Reading a nanobody interface on ribosomal protein uL22

How does a protein get a grip on a surface that is part helix and part polar loop? That was the problem posed by this site on uL22, a protein of the bacterial large ribosomal subunit. Its helices mixed hydrocarbon with polar side chains, and its loop was rich in aspartate. Covering hydrocarbon generally pays, but every polar group taken out of water needs a new partner.

The target sequence was: MQAVARQSFVRITPRKMRVVADIVRGKTCNQALSMLRFVPKAASPFLAKAIKAAVASATQQSDDPKFDPDTLRVSEIRVDEGVKMKRMRPRARGRADIRRRRTSHLTVRVSNQ

The starting binder, a nanobody, was: EVQLVESGGGLVQPGGSLRLSCAASGFTSSFDLESWVRQAPGKGLEWIGRITSNGKIFYNPSLQSLVTISRDNSKNTLYLQMNSLRAEDTATYYCARILFVDDKLRRYWGQGTTVTVSS

Nothing was measured in a laboratory: all structures were predicted, and each outcome was judged from the computed interface. Residues are numbered sequentially along each chain, not by an antibody convention, and CDR1 to CDR3 are the nanobody's variable loops. Each candidate made one change to the current lead, the best design up to that point.

The first candidate, D103I in CDR3, underperformed the start in silico. It exchanged a negative charge for a branched hydrocarbon. Neither design could be placed reliably on the target, so no contacts explained the difference, and the binder kept Asp103.

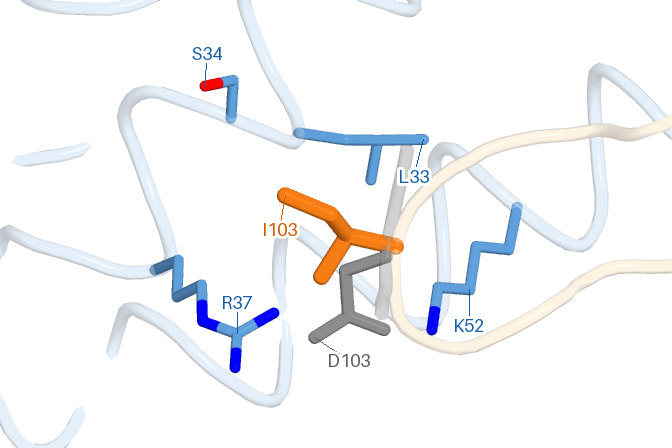
D103I with target Leu33, Ser34, Arg37 and Lys52, showing the old side chain in gray, the new one in orange and target residues in blue. The close-ups each come from a single predicted structure, whose polar contacts are dashed; only those that persist from model to model count as bonds in the text.

With D32L in CDR1, predicted binding was improved. The binder had lacked a dependable placement with Asp32, whereas its new Leu32 rested against Ala56 on a target helix. Alanine's methyl group plausibly suited leucine better than a carboxylate, which is costly to strip of water. This candidate became the current lead.

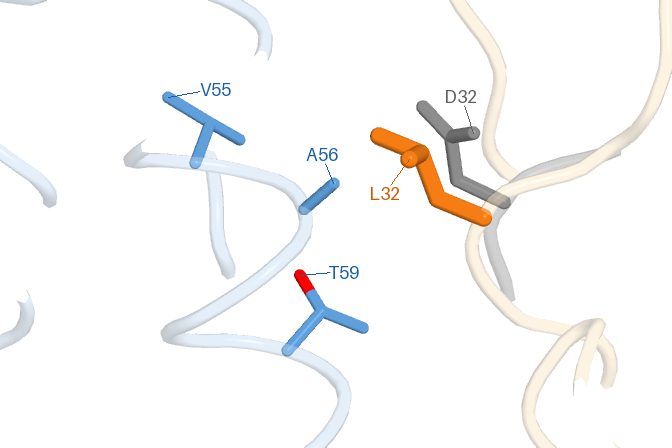
D32L with target Val55, Ala56 and Thr59.

F58N in CDR2 left predicted binding essentially unchanged. Binder Phe58 had lain against target Ser62 and Asp63, while the smaller asparagine only grazed Asp63. Binder Arg50 also switched a hydrogen bond from the backbone of target Asp64 to that of Thr59. Gains and losses may have cancelled, and the change was not kept.

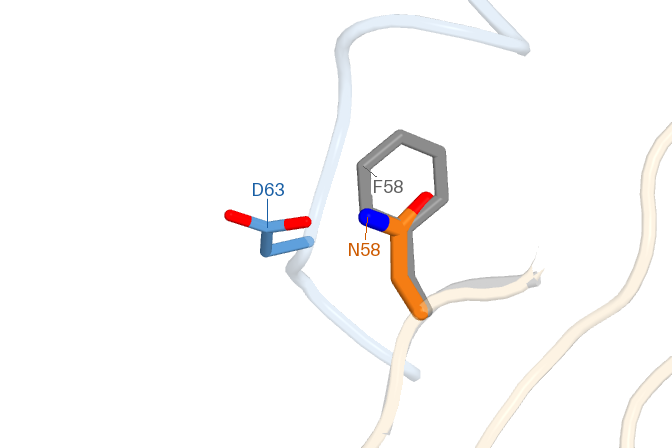
F58N with target Asp63, the old binder overlaid on the new pose.

F58Y likewise made no clear difference in silico. Tyrosine stayed against target Asp63 and gave up Ser62 while forming a hydrogen bond to the backbone of Gln60. Binder Thr52 lost its contact with target Thr59, perhaps offsetting that bond. The current lead stood.

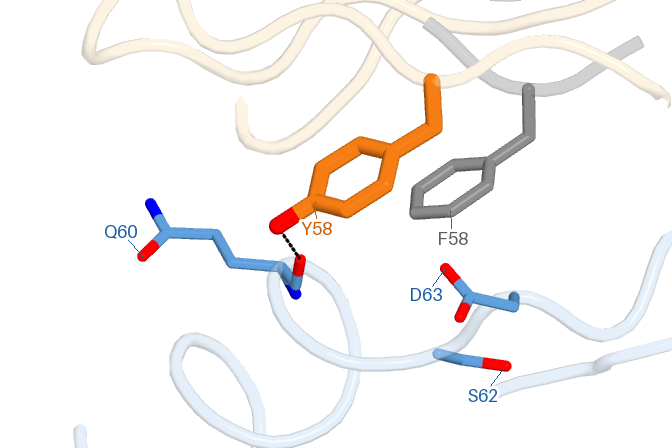
F58Y with target Gln60, Ser62 and Asp63.

The modelled interaction got much stronger with L33Q in the binder's CDR1. Glutamine lay against target Thr59, as leucine had, but added a hydrogen bond to the backbone of target Phe67. Binder Arg50 gained a bond to the target's Thr59 backbone and contact with Pro65, while the binder's framework residue Trp47 moved from target Pro65 to Lys66. Glutamine apparently offered both carbon for packing and an amide for an available backbone group. The current lead now carried D32L+L33Q.

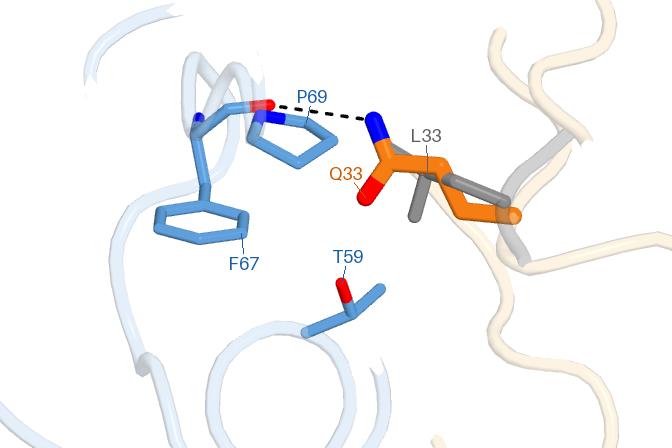
L33Q with target Thr59, Phe67 and Pro69.

On this background, F58N was predicted to boost binding. Where phenylalanine had leaned on target Ser62 and Asp63, asparagine hydrogen-bonded to the Asp63 backbone and nestled against Asp63 and Pro65. Binder Thr52 gained a bond to target Gln60, and binder Lys56 to the backbone of target Gln61. Binder Arg50 exchanged its contacts with target Asp64 and Phe67 for packing against Ser62. The small amide may have let CDR2 fit the loop more closely. A previously neutral change thus helped once L33Q was present, and it joined the current lead.

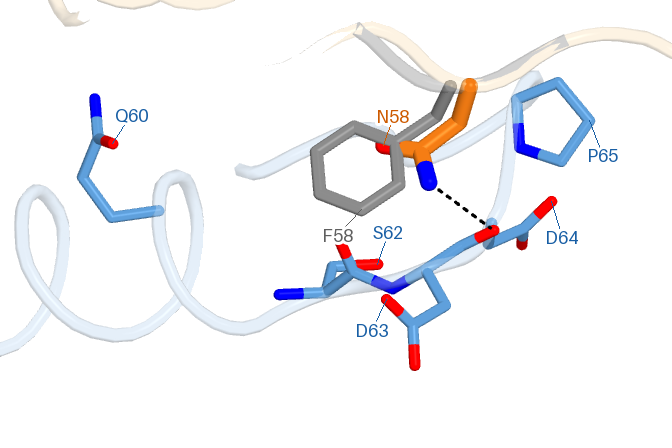
F58N with target Gln60, Ser62, Asp63, Asp64 and Pro65.

Predicted binding was unchanged by Y59N in CDR2. Both tyrosine and asparagine merely brushed target Pro65, suggesting that the ring contributed little to the interface. The binder kept Tyr59.

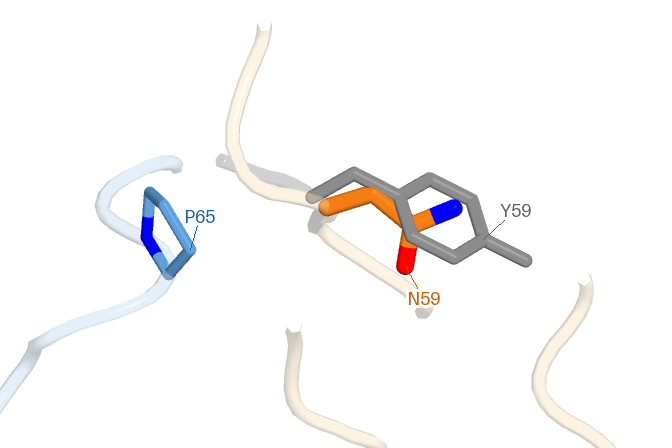
Y59N with target Pro65.

The candidate with L105I in CDR3 was level with the current lead in silico and was not adopted. Isoleucine preserved leucine's contact with target Pro69 and the hydrogen bond from its own backbone to target Asn30. It added packing against target Asn30, Val55 and Asp70, while binder Asp103 stopped packing against target Lys52. Touching more of the target did not guarantee a better prediction.

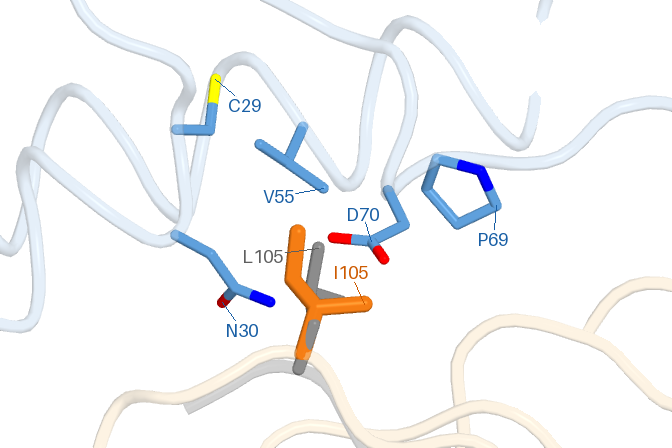
L105I with target Cys29, Asn30, Val55, Pro69 and Asp70.

R107K, also in CDR3, left the modelled interaction about as strong as before. Lysine maintained arginine's salt bridge to target Asp68, so either positive group seemed adequate. A new hydrogen bond between binder Asn54 and target Gln60 brought no evident benefit, and arginine stayed.

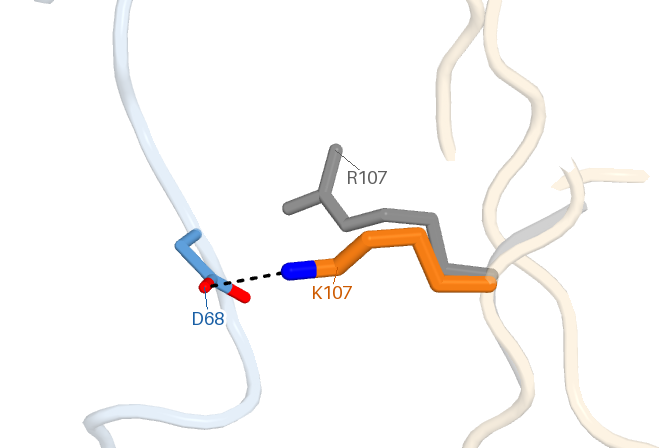
R107K with target Asp68.

F100Y in CDR3 was predicted to diminish binding. Binder Phe100 had covered target Leu33, Lys52 and Val55, and tyrosine no longer reached Val55. Binder Gln33 also lost its packing against target Thr59, although binder Leu32 gained target Pro69. The added hydroxyl was probably awkward in a patch made of aliphatic side chains and a lysine's carbon stem. Phenylalanine was retained.

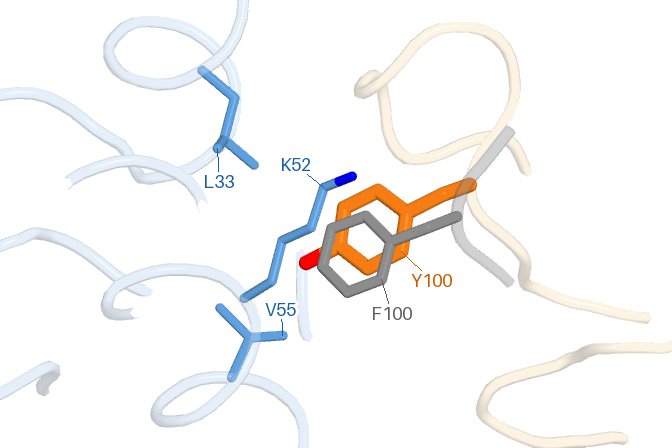
F100Y with target Leu33, Lys52 and Val55.

With N54L in CDR2, predicted binding held steady. Leucine sat against target Gln60 just as the similarly sized asparagine had, so this contact appeared indifferent to polarity. The change was not carried forward.

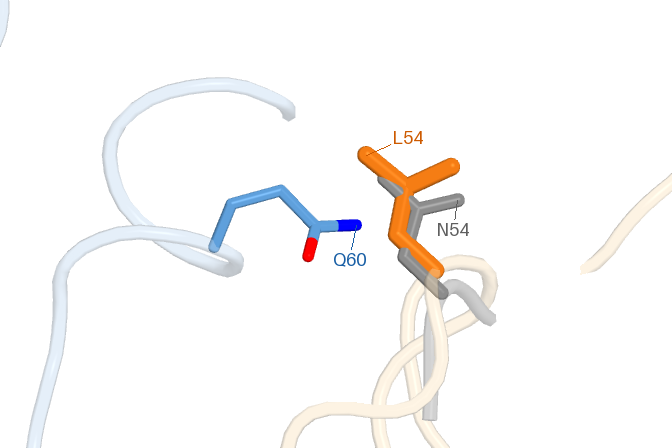
N54L with target Gln60.

N58I was also neutral in silico. Isoleucine gave up asparagine's hydrogen bond to the target's Asp63 backbone, but touched Asp64 as well as Asp63 and Pro65. Among other rearrangements, binder Arg50 regained its bond to the target's Asp64 backbone, and binder Lys56 lost its bond to that of Ser62. Compact packing and adjusting neighbours could apparently compensate for the amide. The binder kept Asn58.

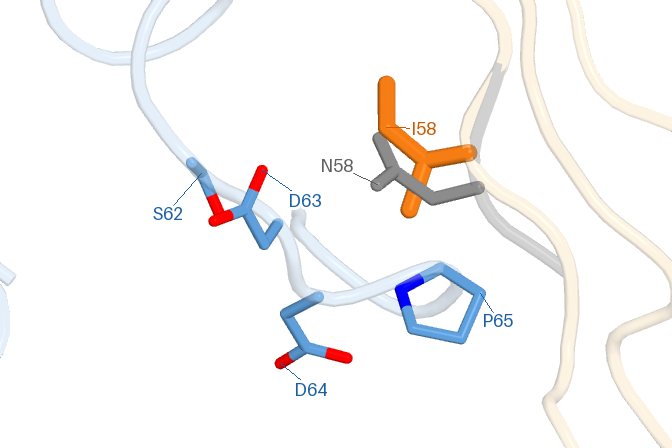
N58I with target Ser62, Asp63, Asp64 and Pro65.

N58Y made the modelled interaction weaker and was set aside. Tyrosine bonded to the target backbone at Gln60 instead of Asp63, and lay against Ser62 and Asp63 rather than reaching Pro65. Meanwhile, binder Lys56 lost its hydrogen bonds to the backbone of target Gln60, Gln61 and Ser62. The bulky ring seemed to cost a neighbour more than it contributed, consistent with phenylalanine also trailing asparagine in this background.

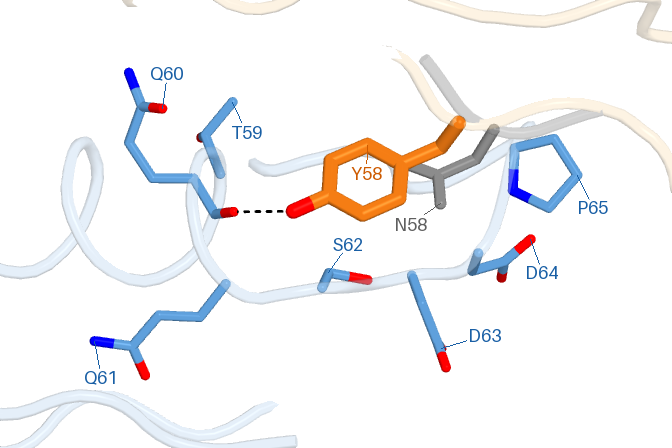
N58Y with the target stretch from Thr59 to Pro65.

Predicted binding was sharply reduced by L105N. Leucine had touched target Pro69 and bonded through its backbone to target Asn30, but asparagine held no consistent contact. Binder Phe100 also lost target Leu33, and binder Arg106 picking up target Asn30 did not compensate. Since isoleucine had been tolerated, a hydrophobic side chain probably helped seat this part of CDR3. Leucine remained.

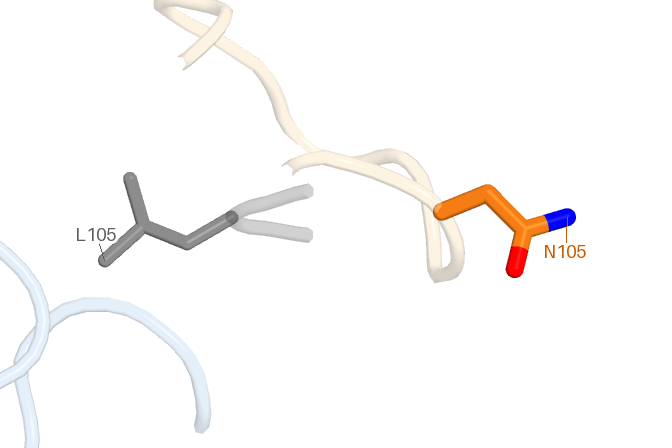
L105N, with the old binder overlaid on the new pose.

The candidate carrying R50N in CDR2 underperformed in silico and was dropped. Arginine had hydrogen-bonded to the backbone of target Thr59 and Ser62 and lain against Ser62 and Pro65, whereas asparagine scarcely reached Ser62. The binder shifted, and its Gln33 bonded to the target backbone at Thr59 instead of Phe67. Asparagine was polar, but presumably too short for arginine's role.

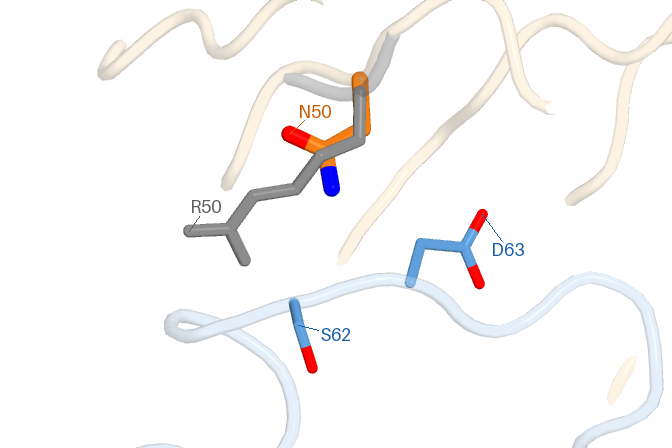
R50N with target Ser62 and Asp63, the old binder overlaid on the new pose.

Y59F had no appreciable effect on predicted binding, and the current lead stayed. With or without its hydroxyl, the ring made only glancing contact with target Pro65, again suggesting a peripheral position.

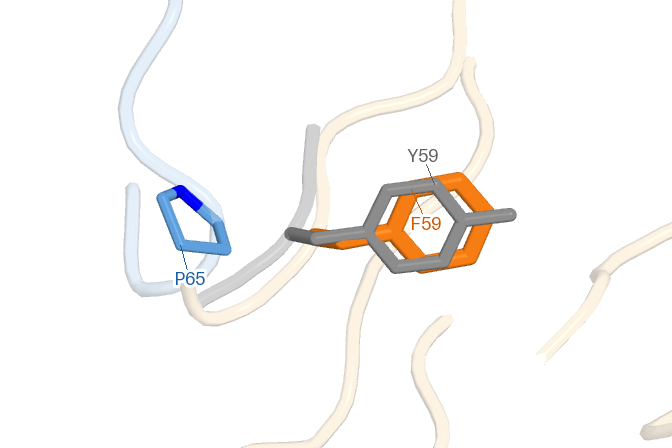
Y59F with target Pro65.

With R50Y, the modelled interaction got far weaker. Tyrosine formed hydrogen bonds to target Asp63 and the Gln60 backbone, replacing arginine's bonds to Thr59 and Ser62. Binder Gln33 lost its hold on target Thr59 and Phe67, and binder Trp47 left target Lys66. The new bonds apparently could not repay that wider disruption, and arginine was kept.

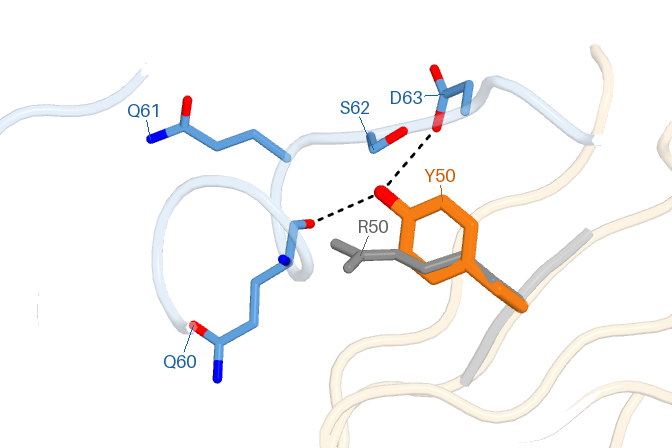
R50Y with target Gln60, Gln61, Ser62 and Asp63, the old binder overlaid on the new pose.

R50F was predicted to diminish binding greatly as well, and was not kept. The ring rested on target Ser62 and Asp63 but could supply none of arginine's hydrogen bonds. Binder Gln33 lost its bond to target Phe67, and binder Thr52 lost packing against target Thr59 and its bond to Gln60. A rigid ring seemed a poor substitute for a long, flexible donor beside this acidic loop.

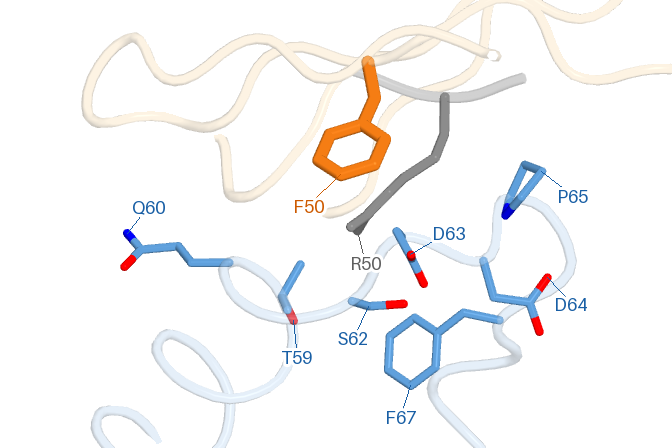
R50F with target Thr59, Gln60, Ser62, Asp63, Asp64, Pro65 and Phe67.

R107G reduced predicted binding, leaving the current lead in place. Glycine lost the salt bridge to target Asp68 and made no lasting contact of its own. Together with the tolerance for lysine, this pointed to positive charge as the useful feature, although glycine's flexibility may also have mattered.

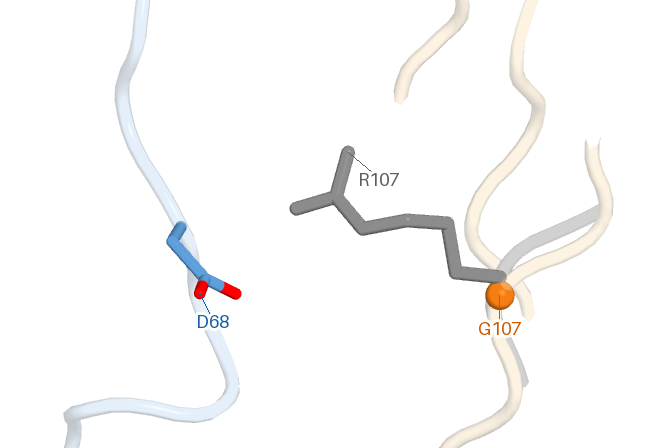
R107G with target Asp68.

The best design overall was D32L+L33Q+F58N, which far outperformed the start in silico and had a confidently predicted interface.

Its sequence was: EVQLVESGGGLVQPGGSLRLSCAASGFTSSFLQESWVRQAPGKGLEWIGRITSNGKINYNPSLQSLVTISRDNSKNTLYLQMNSLRAEDTATYYCARILFVDDKLRRYWGQGTTVTVSS

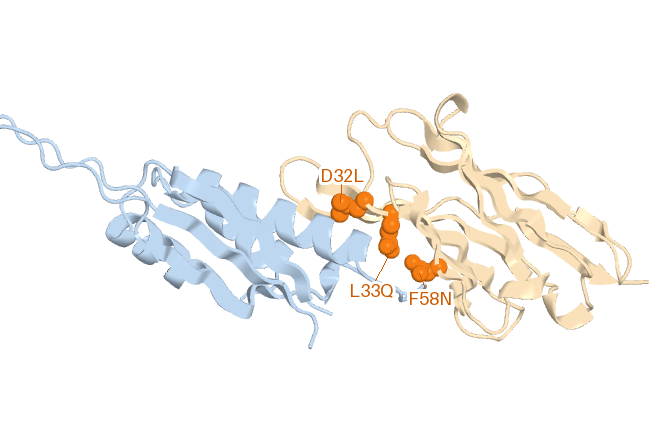
The whole final complex, with the target in pale blue, the binder in pale orange and side chains that differ from the start as orange spheres.

So what did this target want from a binder? Against its helices, the predictions favored hydrophobic side chains: binder Leu32 on target Ala56, binder Phe100 on target Leu33, Lys52 and Val55, and leucine or isoleucine at binder position 105 beside target Pro69. They also favored complementary charges, with arginine or lysine at binder position 107 facing target Asp68, and binder Asp103, which formed a salt bridge to target Lys52 in the final model.

Along the loop and the helix end leading into it, the predictions favored side chains able to hydrogen-bond to the target's backbone, above all binder Gln33 and Arg50. Binder Lys56 shared in that network, though it was never varied. With Gln33 present, binder position 58 did best with a compact residue, asparagine or isoleucine, while positions 54 and 59 tolerated the changes tried.

The binder changes to avoid, by these predictions, were rings or a short amide at 50, rings at 58 alongside Gln33, an added hydroxyl at 100, a small polar residue at 105, and loss of charge at 103 or 107. Above all, a new contact was seldom worth having when it cost the neighbouring residues their hydrogen bonds to the target's backbone.